The starting design is an antibody Fv modelled against the helical surface of an antitoxin Xre/MbcA/ParS-like toxin-binding domain-containing protein from Roseobacteraceae. All structures and binding effects described here are computed, not measured.

Target sequence: MAFMDHPSEEERTATLELIELATPWAGGSEAEAIAWFTSQPLPSFGGQTAADLVRDGRAEAVRRYLSRIGVGGFS

Starting design: VH: QVQLVQSGAEVKKPGSSVKVSCKASGYTFELYSLSWVRQAPGQGLEYLGYILPILDIPNYNDKFKGRVTITADKSTSTAYMELSSLRSEDTAVYYCARLPSGESPKDEDVWGQGTMVTVSS VL: DVVMTQSPLSLPVTLGQPASISCRSSQSLDYSGIGTYLYWFQQRPGQSPRRLIYKVSNRDSGVPDRFSGSGSGTDFTLKISRVEAEDVGVYYCMQYRLFRLTFGQGTKLEIK

In silico complex, binder last:
Amino acid sequence: MAFMDHPSEEERTATLELIELATPWAGGSEAEAIAWFTSQPLPSFGGQTAADLVRDGRAEAVRRYLSRIGVGGFS
Amino acid sequence: QVQLVQSGAEVKKPGSSVKVSCKASGYTFELYSLSWVRQAPGQGLEYLGYILPILDIPNYNDKFKGRVTITADKSTSTAYMELSSLRSEDTAVYYCARLPSGESPKDEDVWGQGTMVTVSS
Amino acid sequence: DVVMTQSPLSLPVTLGQPASISCRSSQSLDYSGIGTYLYWFQQRPGQSPRRLIYKVSNRDSGVPDRFSGSGSGTDFTLKISRVEAEDVGVYYCMQYRLFRLTFGQGTKLEIK
Repeated sequence: MAFMDHPSEEERTATLELIELATPWAGGSEAEAIAWFTSQPLPSFGGQTAADLVRDGRAEAVRRYLSRIGVGGFS
Repeated sequence: QVQLVQSGAEVKKPGSSVKVSCKASGYTFELYSLSWVRQAPGQGLEYLGYILPILDIPNYNDKFKGRVTITADKSTSTAYMELSSLRSEDTAVYYCARLPSGESPKDEDVWGQGTMVTVSS
Repeated sequence: DVVMTQSPLSLPVTLGQPASISCRSSQSLDYSGIGTYLYWFQQRPGQSPRRLIYKVSNRDSGVPDRFSGSGSGTDFTLKISRVEAEDVGVYYCMQYRLFRLTFGQGTKLEIK
């Protein structure tokens, strides 16, 4: 199944916004931010990826996660 | 080396459709967005839309929404742009391009060679 | 959508002299926490476009240091300190946000 099977416009916009926000933490690499978004399990969220969380309607949780790693470092 | 190779020139009648292919090589196709840009003779560059293949998410310039369809086949590393209901003002060179956003100087832009589409009766 | 307006549209320059190209956006390109995704492209005669400057002022690899970009908000400038013969072509500013792109109309640089 596709990562974002039949995404709503809201899910598409959130996905693009979150990738954009993650790009600085991925060393400025858009490709690495996309790989992170689709494939990196997040321990704070039970091993779900950012894409999983967006699909579950929890894009704001991912946004807050990204805001916090800028203060406390990436872990 | 990174390459984008496009399908050949097309001559089309008004009201028909055209589908241009763009085959990528030399990089991880699914991890980069691929954009479509056109240039009418003697005119500037005009953005049509993009696709992000790993997520299968296209997005379109509102001017062309409803007439443009952008797809990608990850198994062949090939993107497609289809423009329907062609008019003479759609006559242009059509480019596919990998245009990485962000801060990385290592991610160079890559442009296809262009595909001339001529719409005439 | 963001509208990008370039001036001048035609720029004849004497070889060895400076050139300056202005680009204005219809809305601020300064996005909090992300930066300013304003780019400059060069299209030499008969060629595909090529990026020169990313994020306002950063030169791409292989771009001579006579090219510089500056600006913020809605007003941006590309400068060439000393125009060379190989600089002939059309220059575009482009904004990028959420994978959407908008080009300026282009500025045709010619040697007098």

Numbering runs sequentially along each chain. Heavy-chain CDR-H2 covers a largely nonpolar patch including target Leu16, Ile34, Phe37 and Thr38, while CDR-H3 pairs with the backbone of target Gly28. Light-chain CDR-L3 lies across target Leu16, Glu20 and Glu30. Each round mutates the working design, the best found so far.

Round 1 changes heavy-chain Tyr32 to Leu and light-chain Arg97 to Phe, which is predicted to strongly disfavor complex formation relative to the start. The tyrosine originally touches target Ala31 and the arginine forms a salt bridge with target Glu20, but the variant cannot be placed reliably. Losing the charge pair may matter, although the two effects are inseparable here.

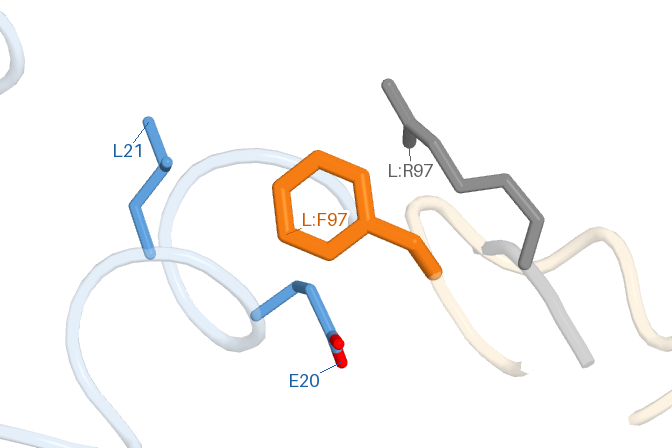
Light-chain Arg97 (gray) to Phe (orange), beside target Glu20 and Leu21 (blue). These views use one predicted model apiece and draw its polar contacts as dashes; a bond that most other predictions lack is treated as absent in the text.

In round 2, the computed verdict on light-chain Ile34 to Lys is reduced binding. Isoleucine rests against target Glu20 and Leu21, whereas lysine meets target Pro24 and forms no salt bridge. Heavy-chain Glu103 also loses its backbone hydrogen bond to target Gly28. The added charge apparently fails to repay the lost packing.

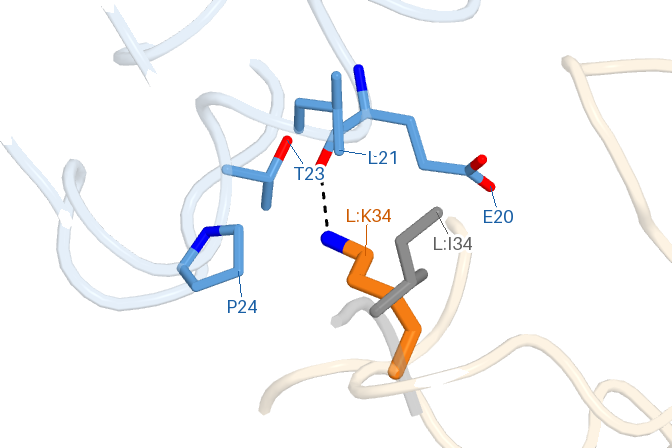
Light-chain Ile34 to Lys, with target Glu20, Leu21, Thr23 and Pro24.

Under round 3's light-chain Arg97 to Lys, interaction is expected to be strongly disfavored. The salt bridge to target Glu20 gives way to an uncertain pose. Since lysine keeps the charge, arginine's reach and flat, hydrogen-bonding guanidinium group probably matter too.

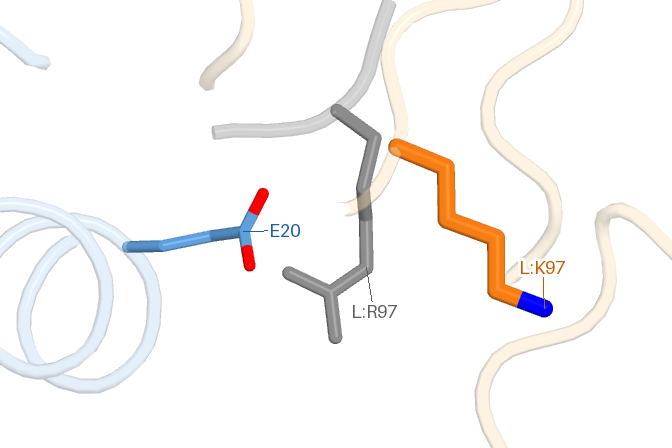
Light-chain Arg97 to Lys near target Glu20, with the variant superposed on the earlier pose.

When round 4 changes heavy-chain Leu31 to Ile and light-chain Tyr96 to Phe, predicted binding gets worse. Beforehand, the leucine contacts target Ala31 and Ala35, and the tyrosine hydrogen-bonds to target Glu30. Removing the hydroxyl is a plausible cost, but the variant has no dependable pose and neither mutation is tested alone.

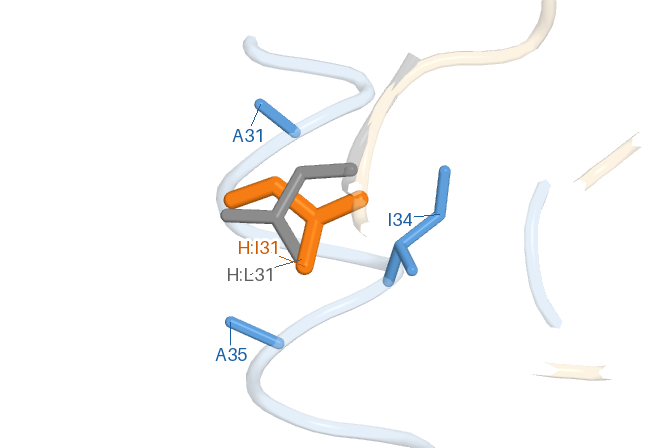
Heavy-chain Leu31 to Ile, with target Ala31, Ile34 and Ala35.

Relative to the still unchanged working design, light-chain Leu98 to His in round 5 is predicted to greatly disfavor complex formation. Leucine lies against target Glu17 and bonds through its backbone to target Glu20. A rigid, more polar ring may fit poorly here, though the variant's placement is too uncertain to tell.

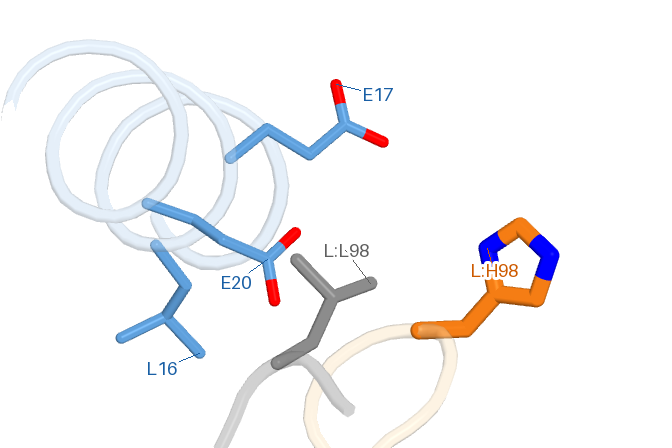
Light-chain Leu98 to His, superposed on the earlier pose, with target Leu16, Glu17 and Glu20.

The modelled verdict on round 6, heavy-chain Leu52 to Ile, is improved binding, and the mutation is kept. Both isomers contact target Ile34, so the contacts do not explain the gain. Branching nearer the backbone may suit this nonpolar patch or steady the loop.

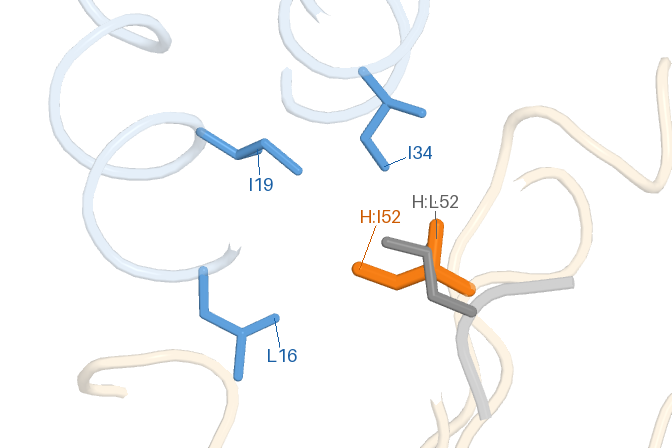
Heavy-chain Leu52 to Ile, with target Leu16, Ile19 and Ile34.

With heavy-chain Asn59 to Asp and heavy-chain Asp107 to Glu in round 7, interaction is expected to be favored, and both join the working design. Asparagine only grazes target Arg12 and Leu16, while aspartate forms a salt bridge with that arginine. Neither residue at heavy-chain 107 makes a lasting contact. The new charge pair is thus the likelier, though unproven, cause, and the gain comes despite losses elsewhere, including heavy-chain Ile52's contact with target Ile34.

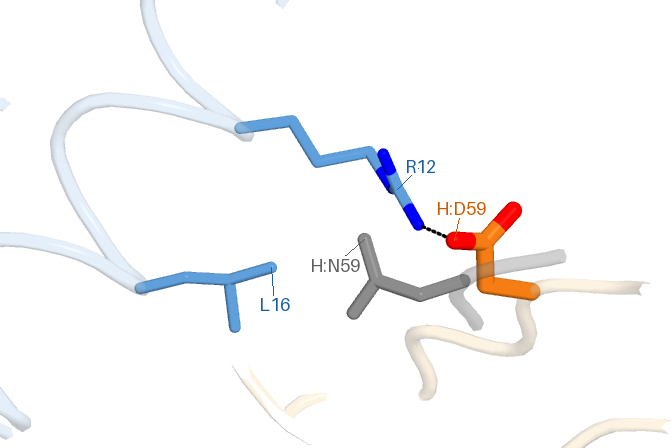
Heavy-chain Asn59 to Asp, with target Arg12 and Leu16.

As for heavy-chain Glu103 to Tyr in round 8, predicted binding stays about where it was. Tyrosine still touches target Gly28 but gives up the backbone bond to it and the packing against target Pro24. A new hydrogen bond from heavy-chain Glu107 to target Ser29 may compensate. The mutation is not retained.

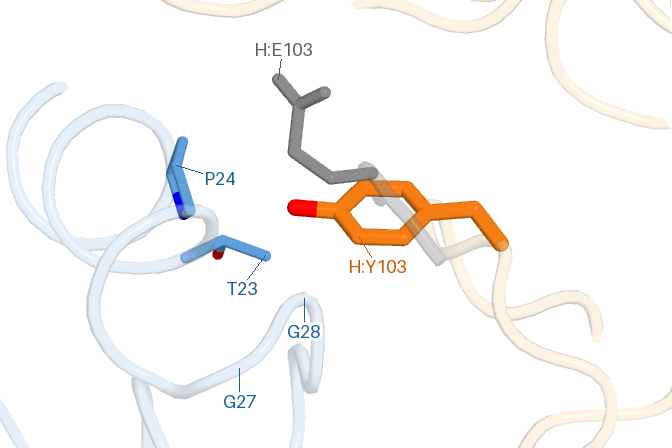
Heavy-chain Glu103 to Tyr near target Pro24 and Gly28, with the earlier binder superposed on the new pose.

Relative to the working design, round 9's heavy-chain Glu103 to Asp seems to leave modelled complex formation essentially unaffected, and it too is set aside. The shorter residue loses target Pro24 but keeps the backbone bond to target Gly28. Together with the tyrosine result, this suggests a tolerant position.

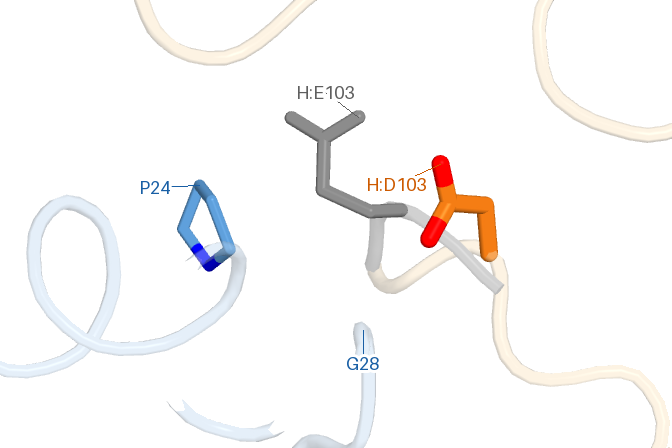
Heavy-chain Glu103 to Asp, with target Pro24 and Gly28.

For light-chain Phe99 to Arg in round 10, the predicted verdict is reduced binding. The ring spans target Leu16, Ile19, Glu30 and Ile34. Arginine keeps the Leu16 contact and pairs with Glu30 but leaves both isoleucines, so a salt bridge appears a poor exchange for broad nonpolar packing.

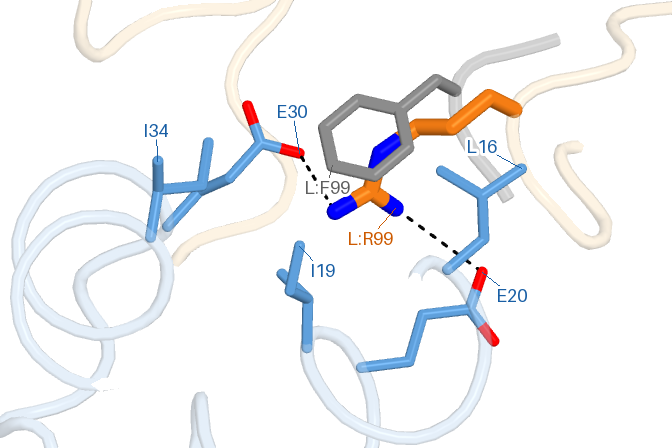
Light-chain Phe99 to Arg, with target Leu16, Ile19, Glu20, Glu30 and Ile34.

Under heavy-chain Glu103 to Ile plus light-chain Phe99 to Leu in round 11, interaction is computed to be disfavored. The isoleucine keeps target Pro24 but loses target Gly28, and the leucine reaches only target Leu16. Given the earlier tolerance at heavy-chain 103, the missing ring is the likelier cause, suggesting that size matters alongside hydrophobicity.

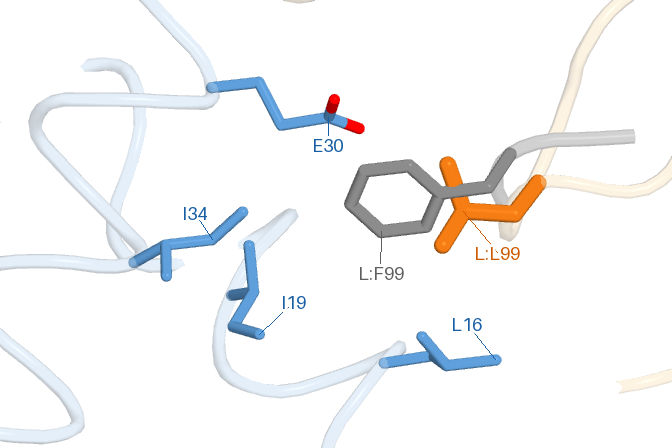
Light-chain Phe99 to Leu, with target Leu16, Ile19, Glu30 and Ile34.

When round 12 changes heavy-chain Leu31 to Phe and heavy-chain Pro58 to Thr, predicted binding gets better, and both are carried forward. Phenylalanine preserves the contact with target Ala35. Where proline only brushes target Arg12, threonine makes a backbone hydrogen bond to it. Heavy-chain Ile52 regains target Ile34, and heavy-chain Leu55 and Ile57 pick up target Thr15. Removing proline's constraint may let CDR-H2 settle, though the larger ring could also contribute.

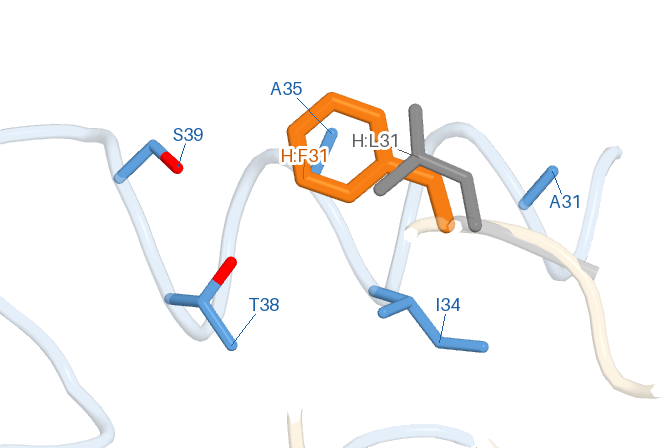
Heavy-chain Leu31 to Phe, with target Ala31, Ile34, Ala35, Thr38 and Ser39.

Against this working design, heavy-chain Phe31 to Met and heavy-chain Ile57 to Glu in round 13 are predicted to sharply disfavor complex formation. The pose shifts: methionine meets target Ser44 and Tyr65 instead of Ala35, and glutamate pairs with target Arg58 and Arg64, away from isoleucine's site on target Arg12, Thr15 and Leu16. Neighboring CDR-H2 packing is lost too, possibly because a charge is unwelcome on this nonpolar face, although the methionine may share responsibility.

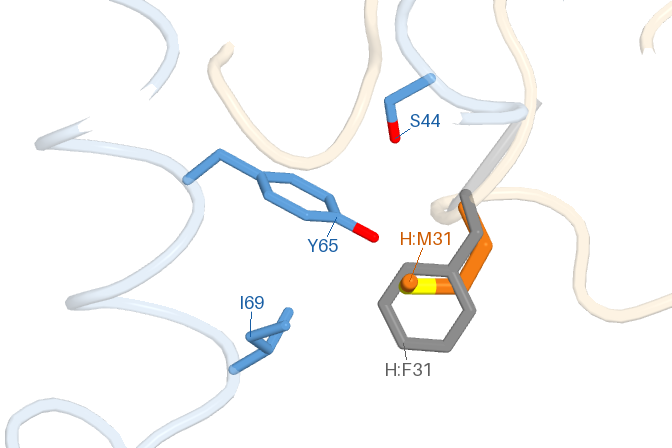
Heavy-chain Phe31 to Met near target Ser44, Tyr65 and Ile69, with the earlier binder superposed on the new pose.

In round 14, the computed verdict on heavy-chain Glu103 to Asp with light-chain Leu98 to Asp is reduced binding. The heavy-chain aspartate again keeps its bond to target Gly28. The light-chain aspartate abandons leucine's packing against target Leu16 and Glu20, and light-chain Arg97 loses its salt bridge. Because the heavy-chain mutation is neutral in round 9, the likely cause is replacing leucine with an acid beside target Glu20.

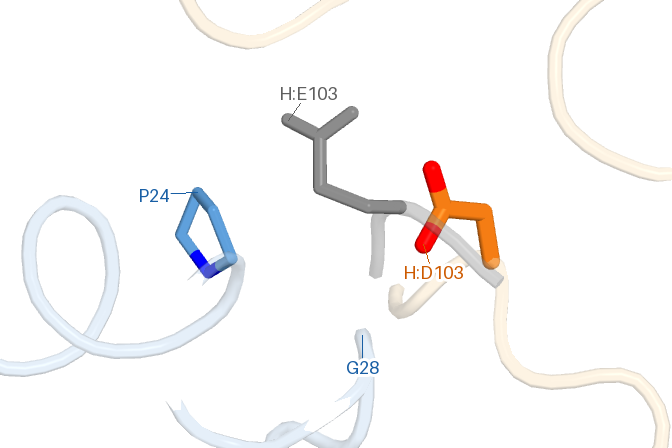
Heavy-chain Glu103 to Asp, beside target Pro24 and Gly28.

With heavy-chain Ser104 to Ile and light-chain Arg97 to Pro in round 15, interaction is expected to be disfavored. Serine's backbone bond to target Gly28 becomes a glancing contact, and proline cannot replace the salt bridge to target Glu20. Light-chain Tyr37 bonds to that glutamate instead, but light-chain Tyr96 loses target Glu30. Either mutation could account for the decline.

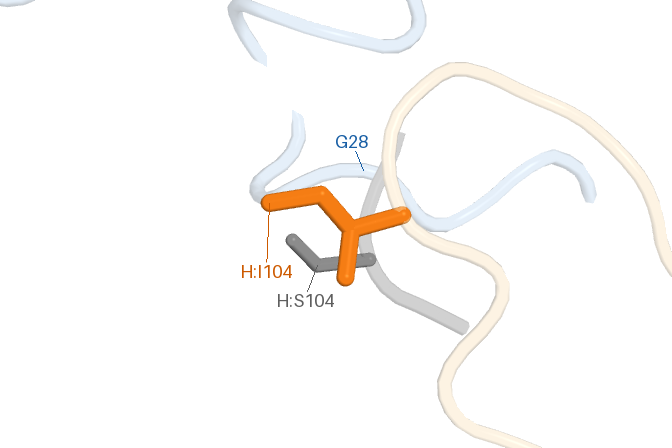
Heavy-chain Ser104 to Ile, with target Gly28.

The best design overall is that of round 12, with a confidently modelled interface and far better predicted binding than the start. Its mutations are all heavy-chain: Leu31 to Phe, Leu52 to Ile, Pro58 to Thr, Asn59 to Asp and Asp107 to Glu.

Final design: VH: QVQLVQSGAEVKKPGSSVKVSCKASGYTFEFYSLSWVRQAPGQGLEYLGYIIPILDITDYNDKFKGRVTITADKSTSTAYMELSSLRSEDTAVYYCARLPSGESPKEEDVWGQGTMVTVSS VL: DVVMTQSPLSLPVTLGQPASISCRSSQSLDYSGIGTYLYWFQQRPGQSPRRLIYKVSNRDSGVPDRFSGSGSGTDFTLKISRVEAEDVGVYYCMQYRLFRLTFGQGTKLEIK

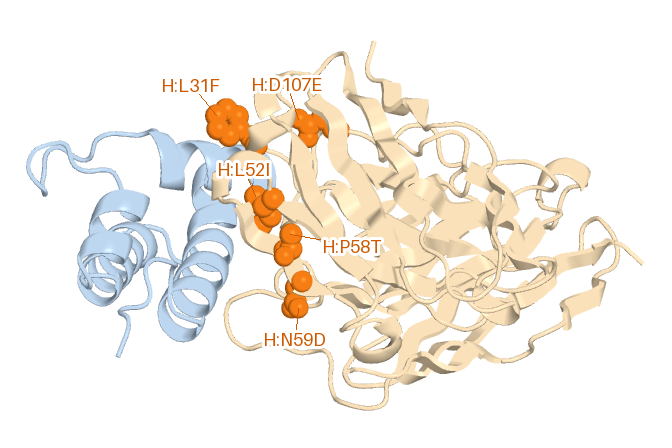
The final complex, with the target pale blue, the binder pale orange and side chains that differ from the start as orange spheres.

The predictions favor a binder that covers the target's nonpolar patch and pairs with the charges around it. In the light chain, this means aromatic Phe99 across target Leu16, Ile19 and Ile34, nonpolar residues at 34 and 98, Arg97 against target Glu20, and probably the Tyr96 hydroxyl for target Glu30. In the heavy chain, it means branched hydrophobic residues at 52, 54, 55 and 57, Thr58 and Asp59 beside target Arg12, and CDR-H3 backbone close to target Gly28, with some side-chain freedom at 103. The predictions argue against putting charges in the nonpolar positions, shrinking light-chain Phe99, or replacing light-chain Arg97, even with lysine.